The target is a DUF1048 domain-containing protein from Bacillota.

Target sequence: MFKWYKKYREEKRDYKLYKKRIAALPEDYKTAMKAIETYLWNFAKGAGMFEILKNVLEMFENAAADNLELKAVIGDDLAEFADNLLNEYPEETWMDKQRTKLRDSIK

Starting nanobody, numbered sequentially along the chain: QVQLQESGGGLVQPGGSLRLSCAASGSTFSIYVMGWYRQAPGKQRELVAAIKSSGITDYADSVKGRFTISRDNAKNTVYLQMNSLKPEDTAVYYCTADNRYNYEEYWGQGTQVTVSS

Predicted starting complex, target first:
Amino acid sequence: MFKWYKKYREEKRDYKLYKKRIAALPEDYKTAMKAIETYLWNFAKGAGMFEILKNVLEMFENAAADNLELKAVIGDDLAEFADNLLNEYPEETWMDKQRTKLRDSIK
Amino acid sequence: QVQLQESGGGLVQPGGSLRLSCAASGSTFSIYVMGWYRQAPGKQRELVAAIKSSGITDYADSVKGRFTISRDNAKNTVYLQMNSLKPEDTAVYYCTADNRYNYEEYWGQGTQVTVSS
């Protein structure tokens, strides 16, 4: 039994599928999904962020299939939408660590 | 883009040893998970060993204790030391490189290892 390689190959396959699913989105959804991806990875402390991103992708796929406008899903401010995702999953981010570092910078 | 060139295959008696080498060219070696696969006639290709850029390894159960994968990042080379070879190890051995960031995988042409009396 492999220690780590089987899981590595499964993760790689899942990531390749995830990228294909993004490419299949309508253009406005695709642009938003890529922007959210870039933004959220700046805060990720581990692999759990990928699960959050897969959930967002599924939400976008379902909304596009229902012919919803992108703004109906994310609202008027993409950054606020992304920040709300981060706030729902604080355990998957370095947010608290960065806030502590900021507080300590002027002691 | 990575190009991989295997060497070191050949004919060896059971119980013997061989050392395979795989030279990589093209891009920064440190971003790749390197591996050795093998394919015997009529069988599916199977992983033999893999090594992360950090040096952490993994092995198929059938080769544990007999085979050792290693890498020299300065020389852009990965090795497979094969000891206590068995007829069941007869296969074409392929070097692989998996890019962790764009998920492109690269394969060498393969080198034949034959274990026979």

All structures and binding effects described here are computed predictions, not measurements.

The predicted interaction between the target and the Ile51Tyr/Thr57Gly mutant suffers. In the starting binder's CDR2, Ile51 only grazes target Trp4, while Thr57 forms a backbone hydrogen bond with it. The mutant cannot be placed reliably on the target, so its contacts offer no explanation. A bulky ring or a flexible glycine may unsettle the loop, and the starting design is retained.

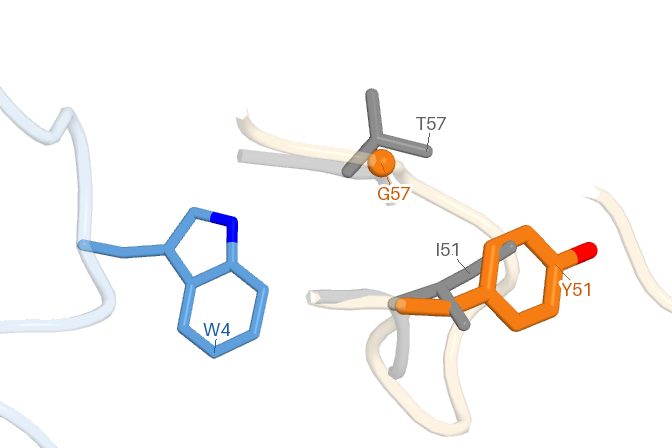
Ile51Tyr and Thr57Gly near target Trp4, with the mutant overlaid on the earlier pose, old side chains in gray, new ones in orange and the target in blue. The close-ups each come from a single predicted structure, whose polar contacts are dashed; the text goes by what most predictions agree on, which may be fewer bonds.

In the Lys52Asn/Tyr103Val mutant, predicted recognition of the target improves over the starting design. Binder residue 52 rests against target Trp4 before and after. In CDR3, Tyr103 touches target Lys12 and Tyr15, whereas Val103 lies further along the helix, against Tyr15, Lys16 and Lys19. Binder Asn99 gains a backbone hydrogen bond to target Lys12, while binder Asp98 loses its salt bridge to that lysine. The smaller valine may let the loop resettle, and removing a positive charge may suit this lysine-rich target. Both swaps are carried forward.

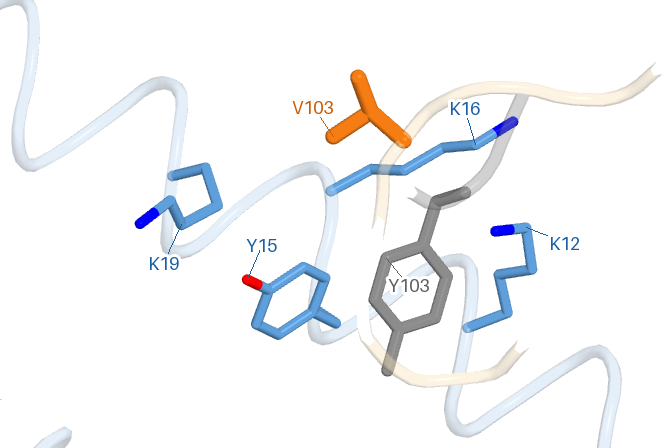
Tyr103Val with target Lys12, Tyr15, Lys16 and Lys19.

On this prediction, Asp98Trp would make binding stronger. In the best design so far, the CDR3 aspartate hydrogen-bonds to target Tyr8, touches Tyr8 and Lys12, and forms a salt bridge with Arg9. Tryptophan gives up the charge pair but lies against target Tyr5, Tyr8, Arg9 and Lys12, with a hydrogen bond to Tyr5. Binder Arg100 also gains contact with target Tyr8 and Glu11, and binder Tyr101 with target Phe50. The broad indole probably suits a surface built from aromatic rings and the hydrocarbon stems of basic side chains. Trp98 is kept.

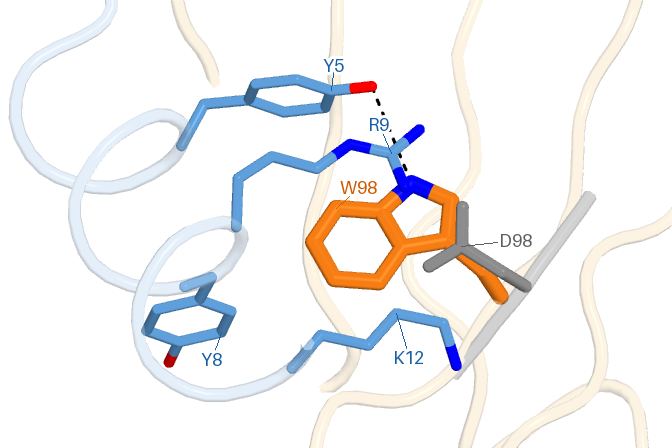
Asp98Trp with target Tyr5, Tyr8, Arg9 and Lys12.

With Tyr32Asp and Asn102Ser, the binder is expected to bind the target more readily. In CDR1, Tyr32 has no persistent partner, whereas Asp32 meets target Tyr8. In CDR3, Ser102 preserves the backbone hydrogen bond to target Lys12 but drops the additional bond made by asparagine. The new contact or the added negative charge could help, although the contribution of each swap is unresolved. Both join the best design so far.

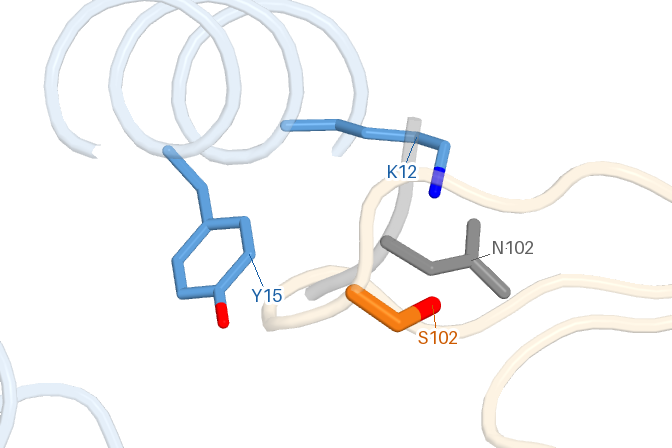
Asn102Ser with target Lys12 and Tyr15.

When Asp58Glu, Trp98Asp and Ser102Thr are introduced, the modelled complex is much weaker. Glu58 in CDR2 hydrogen-bonds to the backbone of target Lys3, Trp4 and Tyr5 instead of Phe2, and binder Thr102 adds a bond to target Lys12. Binder Asp98 recovers the salt bridge with target Arg9 but leaves Tyr5, and binder Asp32 and Asn52 lose contacts with target Tyr8. Loss of the indole plausibly outweighs the new polar bonds, though this mutant does not isolate it. None of the swaps is kept.

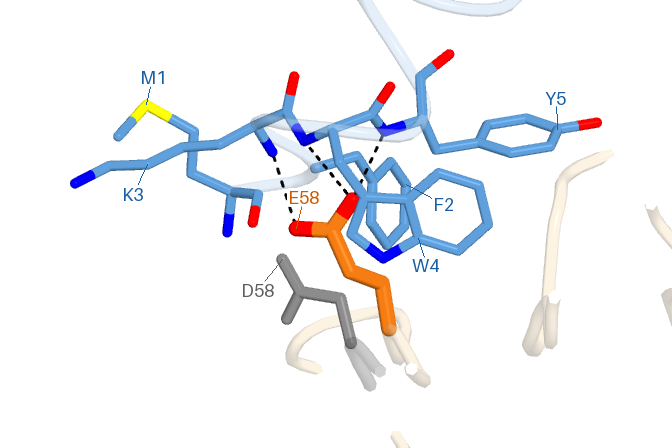
Asp58Glu with target Met1, Phe2, Lys3, Trp4 and Tyr5.

Mutant Ile56Met/Thr57Ile/Asn99Glu is predicted to be affinity-enhancing. Binder residue 56 still leans on target Trp4, and residue 57 retains its backbone hydrogen bond there. Glu99 in CDR3 keeps the backbone bond to target Lys12 and adds a salt bridge to Lys45, in a target loop that the longer, acidic side chain can reach. Binder Asp58 gains contact with target Lys3 and bonds to the backbone of Trp4 and Tyr5, while CDR1 loses some packing. The salt bridge and a better-seated CDR2 may both contribute, and all three swaps are carried forward.

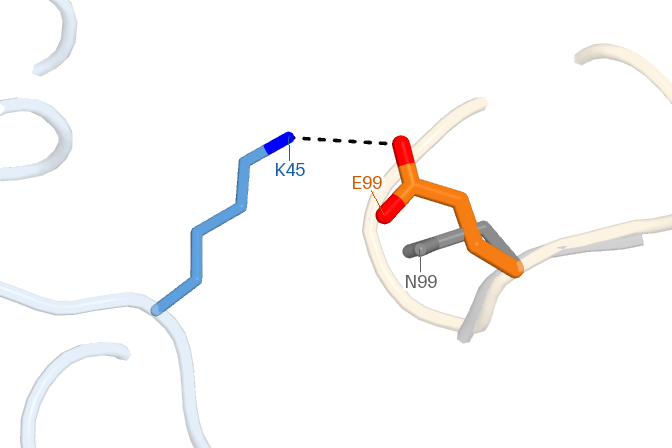
Asn99Glu with target Lys45.

The predicted interaction between the target and the Asp58Glu/Trp98Glu mutant suffers greatly. In the best design so far, Asp58 nestles against target residues Phe2 to Tyr5 and bonds to the backbone there, while binder Trp98 covers the adjoining helix. The mutant has no dependable binding geometry. Glutamate is probably a poor substitute for the indole, and its extra length at position 58 cannot be judged separately. Neither swap is adopted.

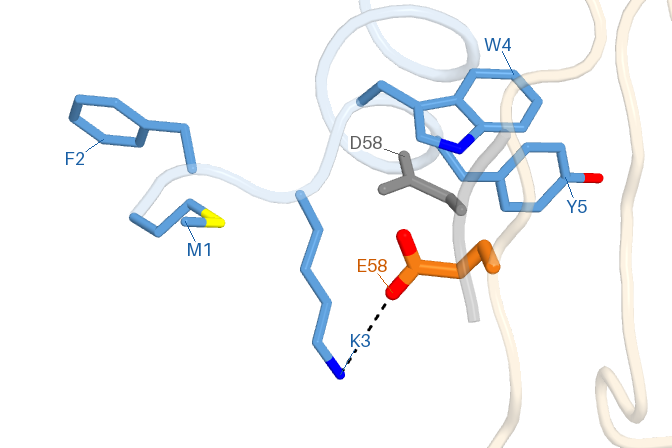
Asp58Glu beside target Met1, Phe2, Lys3, Trp4 and Tyr5.

In the Trp98Asp/Ser102Asn mutant, computed recognition of the target is far poorer than in the best design so far. Binder residue 102 keeps its backbone bond to target Lys12. Binder Asp98 bonds to target Tyr8 and Arg9 but no longer covers Tyr5 or Lys12. Binder Asn52 and Arg100 lose their hydrogen bonds to target Tyr8, and binder Glu99 parts from target Lys45. A new salt bridge from binder Glu105 to target Lys16 apparently cannot compensate, and the mutant is set aside.

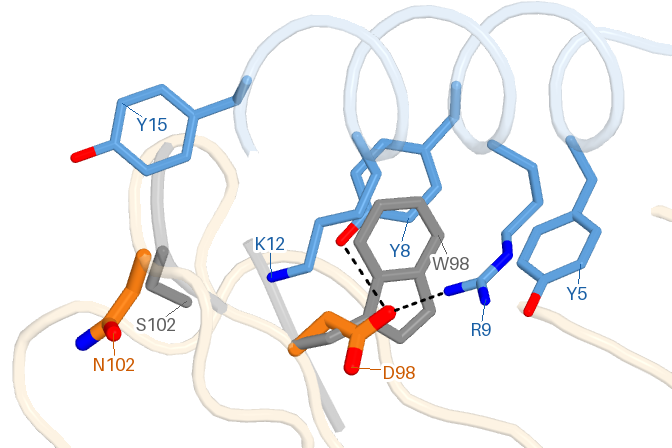
Trp98Asp and Ser102Asn with target Tyr5, Tyr8, Arg9, Lys12 and Tyr15.

On this prediction, Asp32Tyr, Tyr101Pro and Val103Phe together would make binding much weaker. Beforehand, binder Asp32 only brushes target Tyr8, and binder Val103 touches target Lys19. Tyr101 in CDR3 does more, fitting against target Tyr15, Trp41, Gly46 and Phe50 and hydrogen-bonding to the backbone of Ala47. No trustworthy arrangement emerges for the mutant, so removal of this tyrosine is only the likeliest cause. The swaps are discarded.

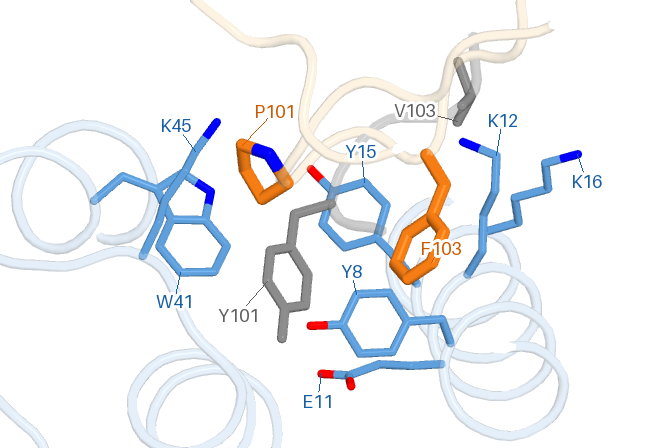
Tyr101Pro and Val103Phe overlaid on the earlier pose, with target Tyr8, Glu11, Lys12, Tyr15, Lys16, Trp41 and Lys45.

With Ala50Arg and Tyr59Gln in CDR2, the binder is expected to bind the target far less readily. Its small Ala50 sits against target Trp4 and Tyr5, while its Tyr59 makes only glancing contact with target Met1 and Phe2. The mutant's position on the target is uncertain. Arginine may crowd the aromatic rings and bring positive charge to an already basic surface, though an effect of Gln59 cannot be excluded. The best design so far is unchanged.

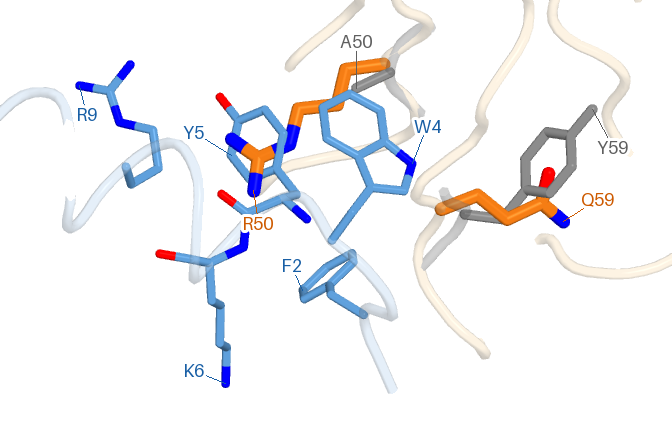
Ala50Arg and Tyr59Gln overlaid on the earlier pose, with target Phe2, Trp4, Tyr5, Lys6 and Arg9.

When Arg100Phe is introduced, the modelled complex is much weaker. The CDR3 arginine lies along target Tyr8 and Glu11, hydrogen-bonding to the former and forming a salt bridge with the latter. Phenylalanine instead meets target Trp41, Gly46 and Ala47, with a backbone bond to Lys12. Binder Tyr101 loses its own hold on target Gly46 and Ala47, and binder Glu99 loses target Lys45. The ring thus seems both to forfeit arginine's polar bonds and to compete with its neighbour for space. Arg100 stays.

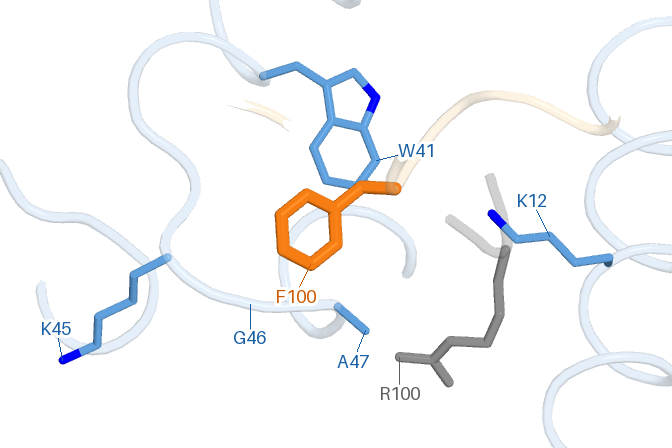
Arg100Phe with target Lys12, Trp41, Lys45, Gly46 and Ala47, with the earlier binder overlaid on the new pose.

Mutant Trp98Asp is predicted to be strongly affinity-lowering. Aspartate forms salt bridges with target Arg9 and Lys12 and a hydrogen bond to Tyr8, but of the tryptophan's packing partners it retains only Tyr8. Binder Glu105 gains contacts with target Lys12 and Lys16, while binder Asn52, Asp58 and Glu99 lose bonds to target Tyr8, Lys3 and Lys45, respectively. This isolated swap suggests that broad packing matters more here than charge pairing, and it could account for the earlier declines in mutants carrying Trp98Asp. It is not kept.

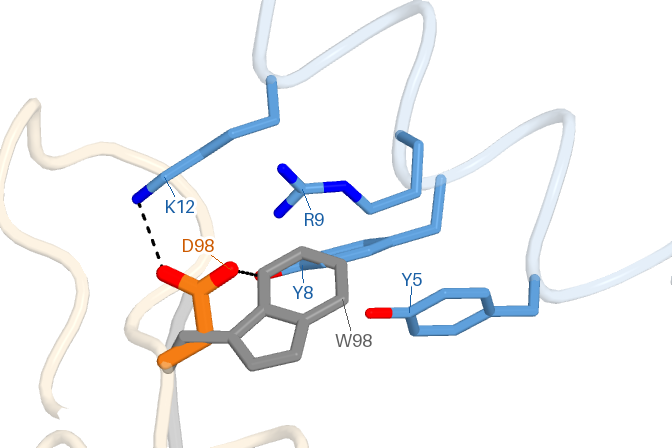
Trp98Asp with target Tyr5, Tyr8, Arg9 and Lys12.

The predicted interaction between the target and the Trp98Ile mutant suffers severely. Nothing can be said reliably about what replaces the indole's contacts with target Tyr5, Tyr8, Arg9 and Lys12, because the complex is poorly defined. Hydrophobicity alone appears insufficient, presumably because a short, branched side chain cannot span the same surface as a flat ring system. Trp98 is retained.

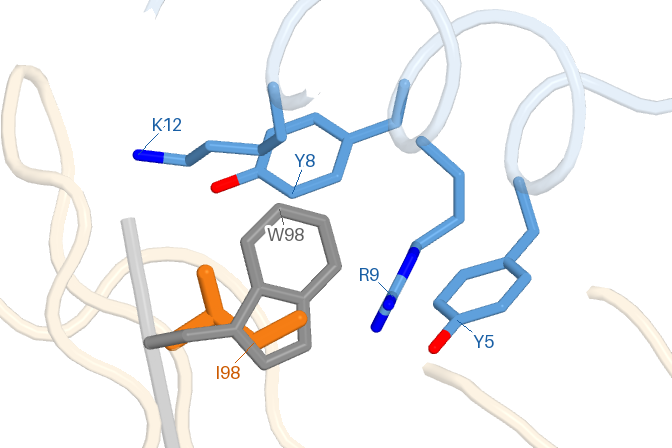
Trp98Ile with target Tyr5, Tyr8, Arg9 and Lys12.

In the Tyr101Pro mutant, computed recognition of the target is far poorer than in the best design so far. The swap removes the ring that fits among target Tyr15, Trp41, Gly46 and Phe50, along with a hydroxyl suited to bonding the Ala47 backbone. Proline also restricts the binder's backbone and may distort CDR3. Without a credible model of the mutant complex, lost contacts and altered loop shape cannot be told apart. Tyr101 remains.

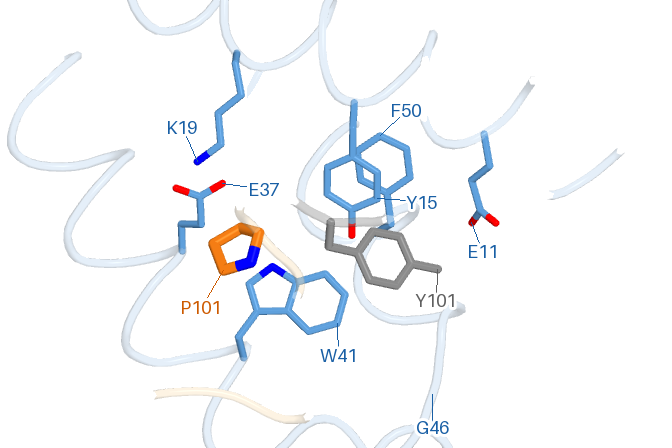
Tyr101Pro with target Glu11, Tyr15, Lys19, Glu37, Trp41, Gly46 and Phe50.

On this prediction, Met56Ile with Arg100Asn would make binding much weaker. Binder Ile56 only skims target Trp4, where methionine rests against it. Binder Asn100 finds no lasting partner, giving up arginine's bonds to target Tyr8 and Glu11. CDR1 gains some contacts, but binder Tyr37, Asn52 and Glu99 lose bonds to target Tyr5, Tyr8 and Lys45, respectively. Since earlier designs tolerate Ile56 and Arg100Phe also fares badly, loss of arginine is the more probable cause. Both swaps are dropped.

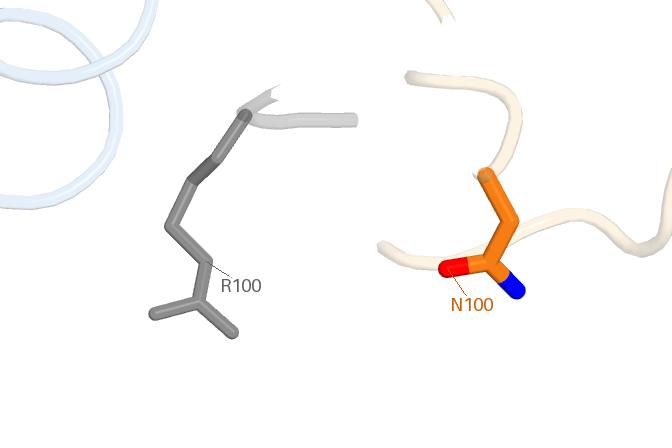
Arg100Asn, with the earlier binder overlaid on the new pose and no target residue near enough to draw.

With Val33Ile and Glu99Asp, the binder is expected to bind the target far less readily. Val33 in CDR1 sits against target Trp4 and Tyr8, and binder Glu99 links target Lys12 and Lys45. The mutant yields no convincing placement, so contacts do not explain the result. Isoleucine may be too large for the space, or aspartate too short to reach target Lys45. Neither swap is carried forward.

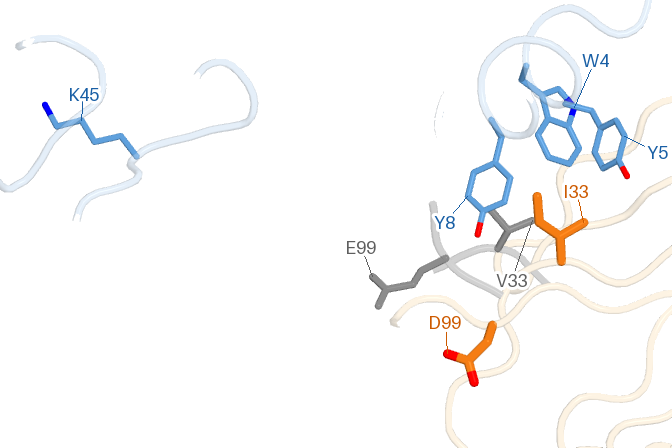
Val33Ile and Glu99Asp with target Trp4, Tyr5, Tyr8 and Lys45.

The best design overall combines Tyr32Asp, Lys52Asn, Ile56Met, Thr57Ile, Asp98Trp, Asn99Glu, Asn102Ser and Tyr103Val. It is predicted to bind far better than the starting nanobody, and its interface is modelled with confidence.

Final sequence: QVQLQESGGGLVQPGGSLRLSCAASGSTFSIDVMGWYRQAPGKQRELVAAINSSGMIDYADSVKGRFTISRDNAKNTVYLQMNSLKPEDTAVYYCTAWERYSVEEYWGQGTQVTVSS

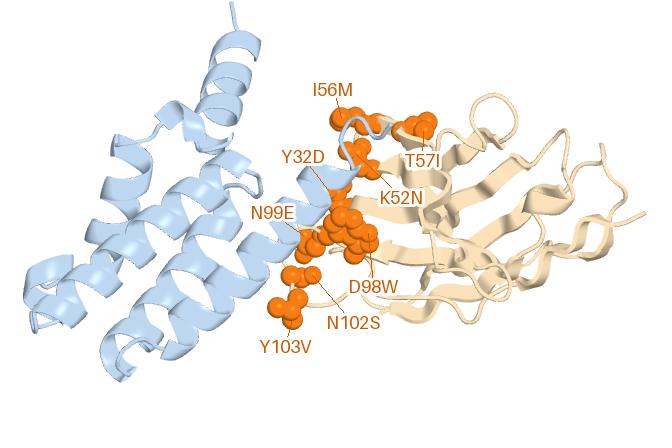
The whole final complex, with the target in pale blue, the binder in pale orange and side chains that differ from the start as orange spheres.

The predictions favor a binder whose CDR3 covers the target helix from Tyr5 to Lys19 and reaches the region from Trp41 to Phe50. Single swaps give the clearest support to binder Trp98, a broad aromatic over target Tyr5, Tyr8, Arg9 and Lys12; to binder Arg100, a long cation engaging target Tyr8 and Glu11; and to binder Tyr101, a ring among target Tyr15, Trp41 and Phe50, although it is compared only with proline. Combined swaps also support a glutamate at binder position 99 to reach target Lys45, and compact side chains at 102 and 103.

At the target's aromatic N-terminus, the favored design keeps small Val33 and Ala50, together with Asn52 and Met56, against target Trp4. Binder Asp58 bonds to the target backbone, and framework Tyr37 and Leu47 meet target Tyr5. The predictions argue against acidic or branched aliphatic residues at binder position 98, phenylalanine at 100 and proline at 101. With less certainty about the individual swaps, they also disfavor added bulk at 33 or 50, a shorter acid at 99 and asparagine at 100. Although the target is rich in basic residues, salt bridges gained at the cost of the tryptophan's packing are predicted to be a poor trade.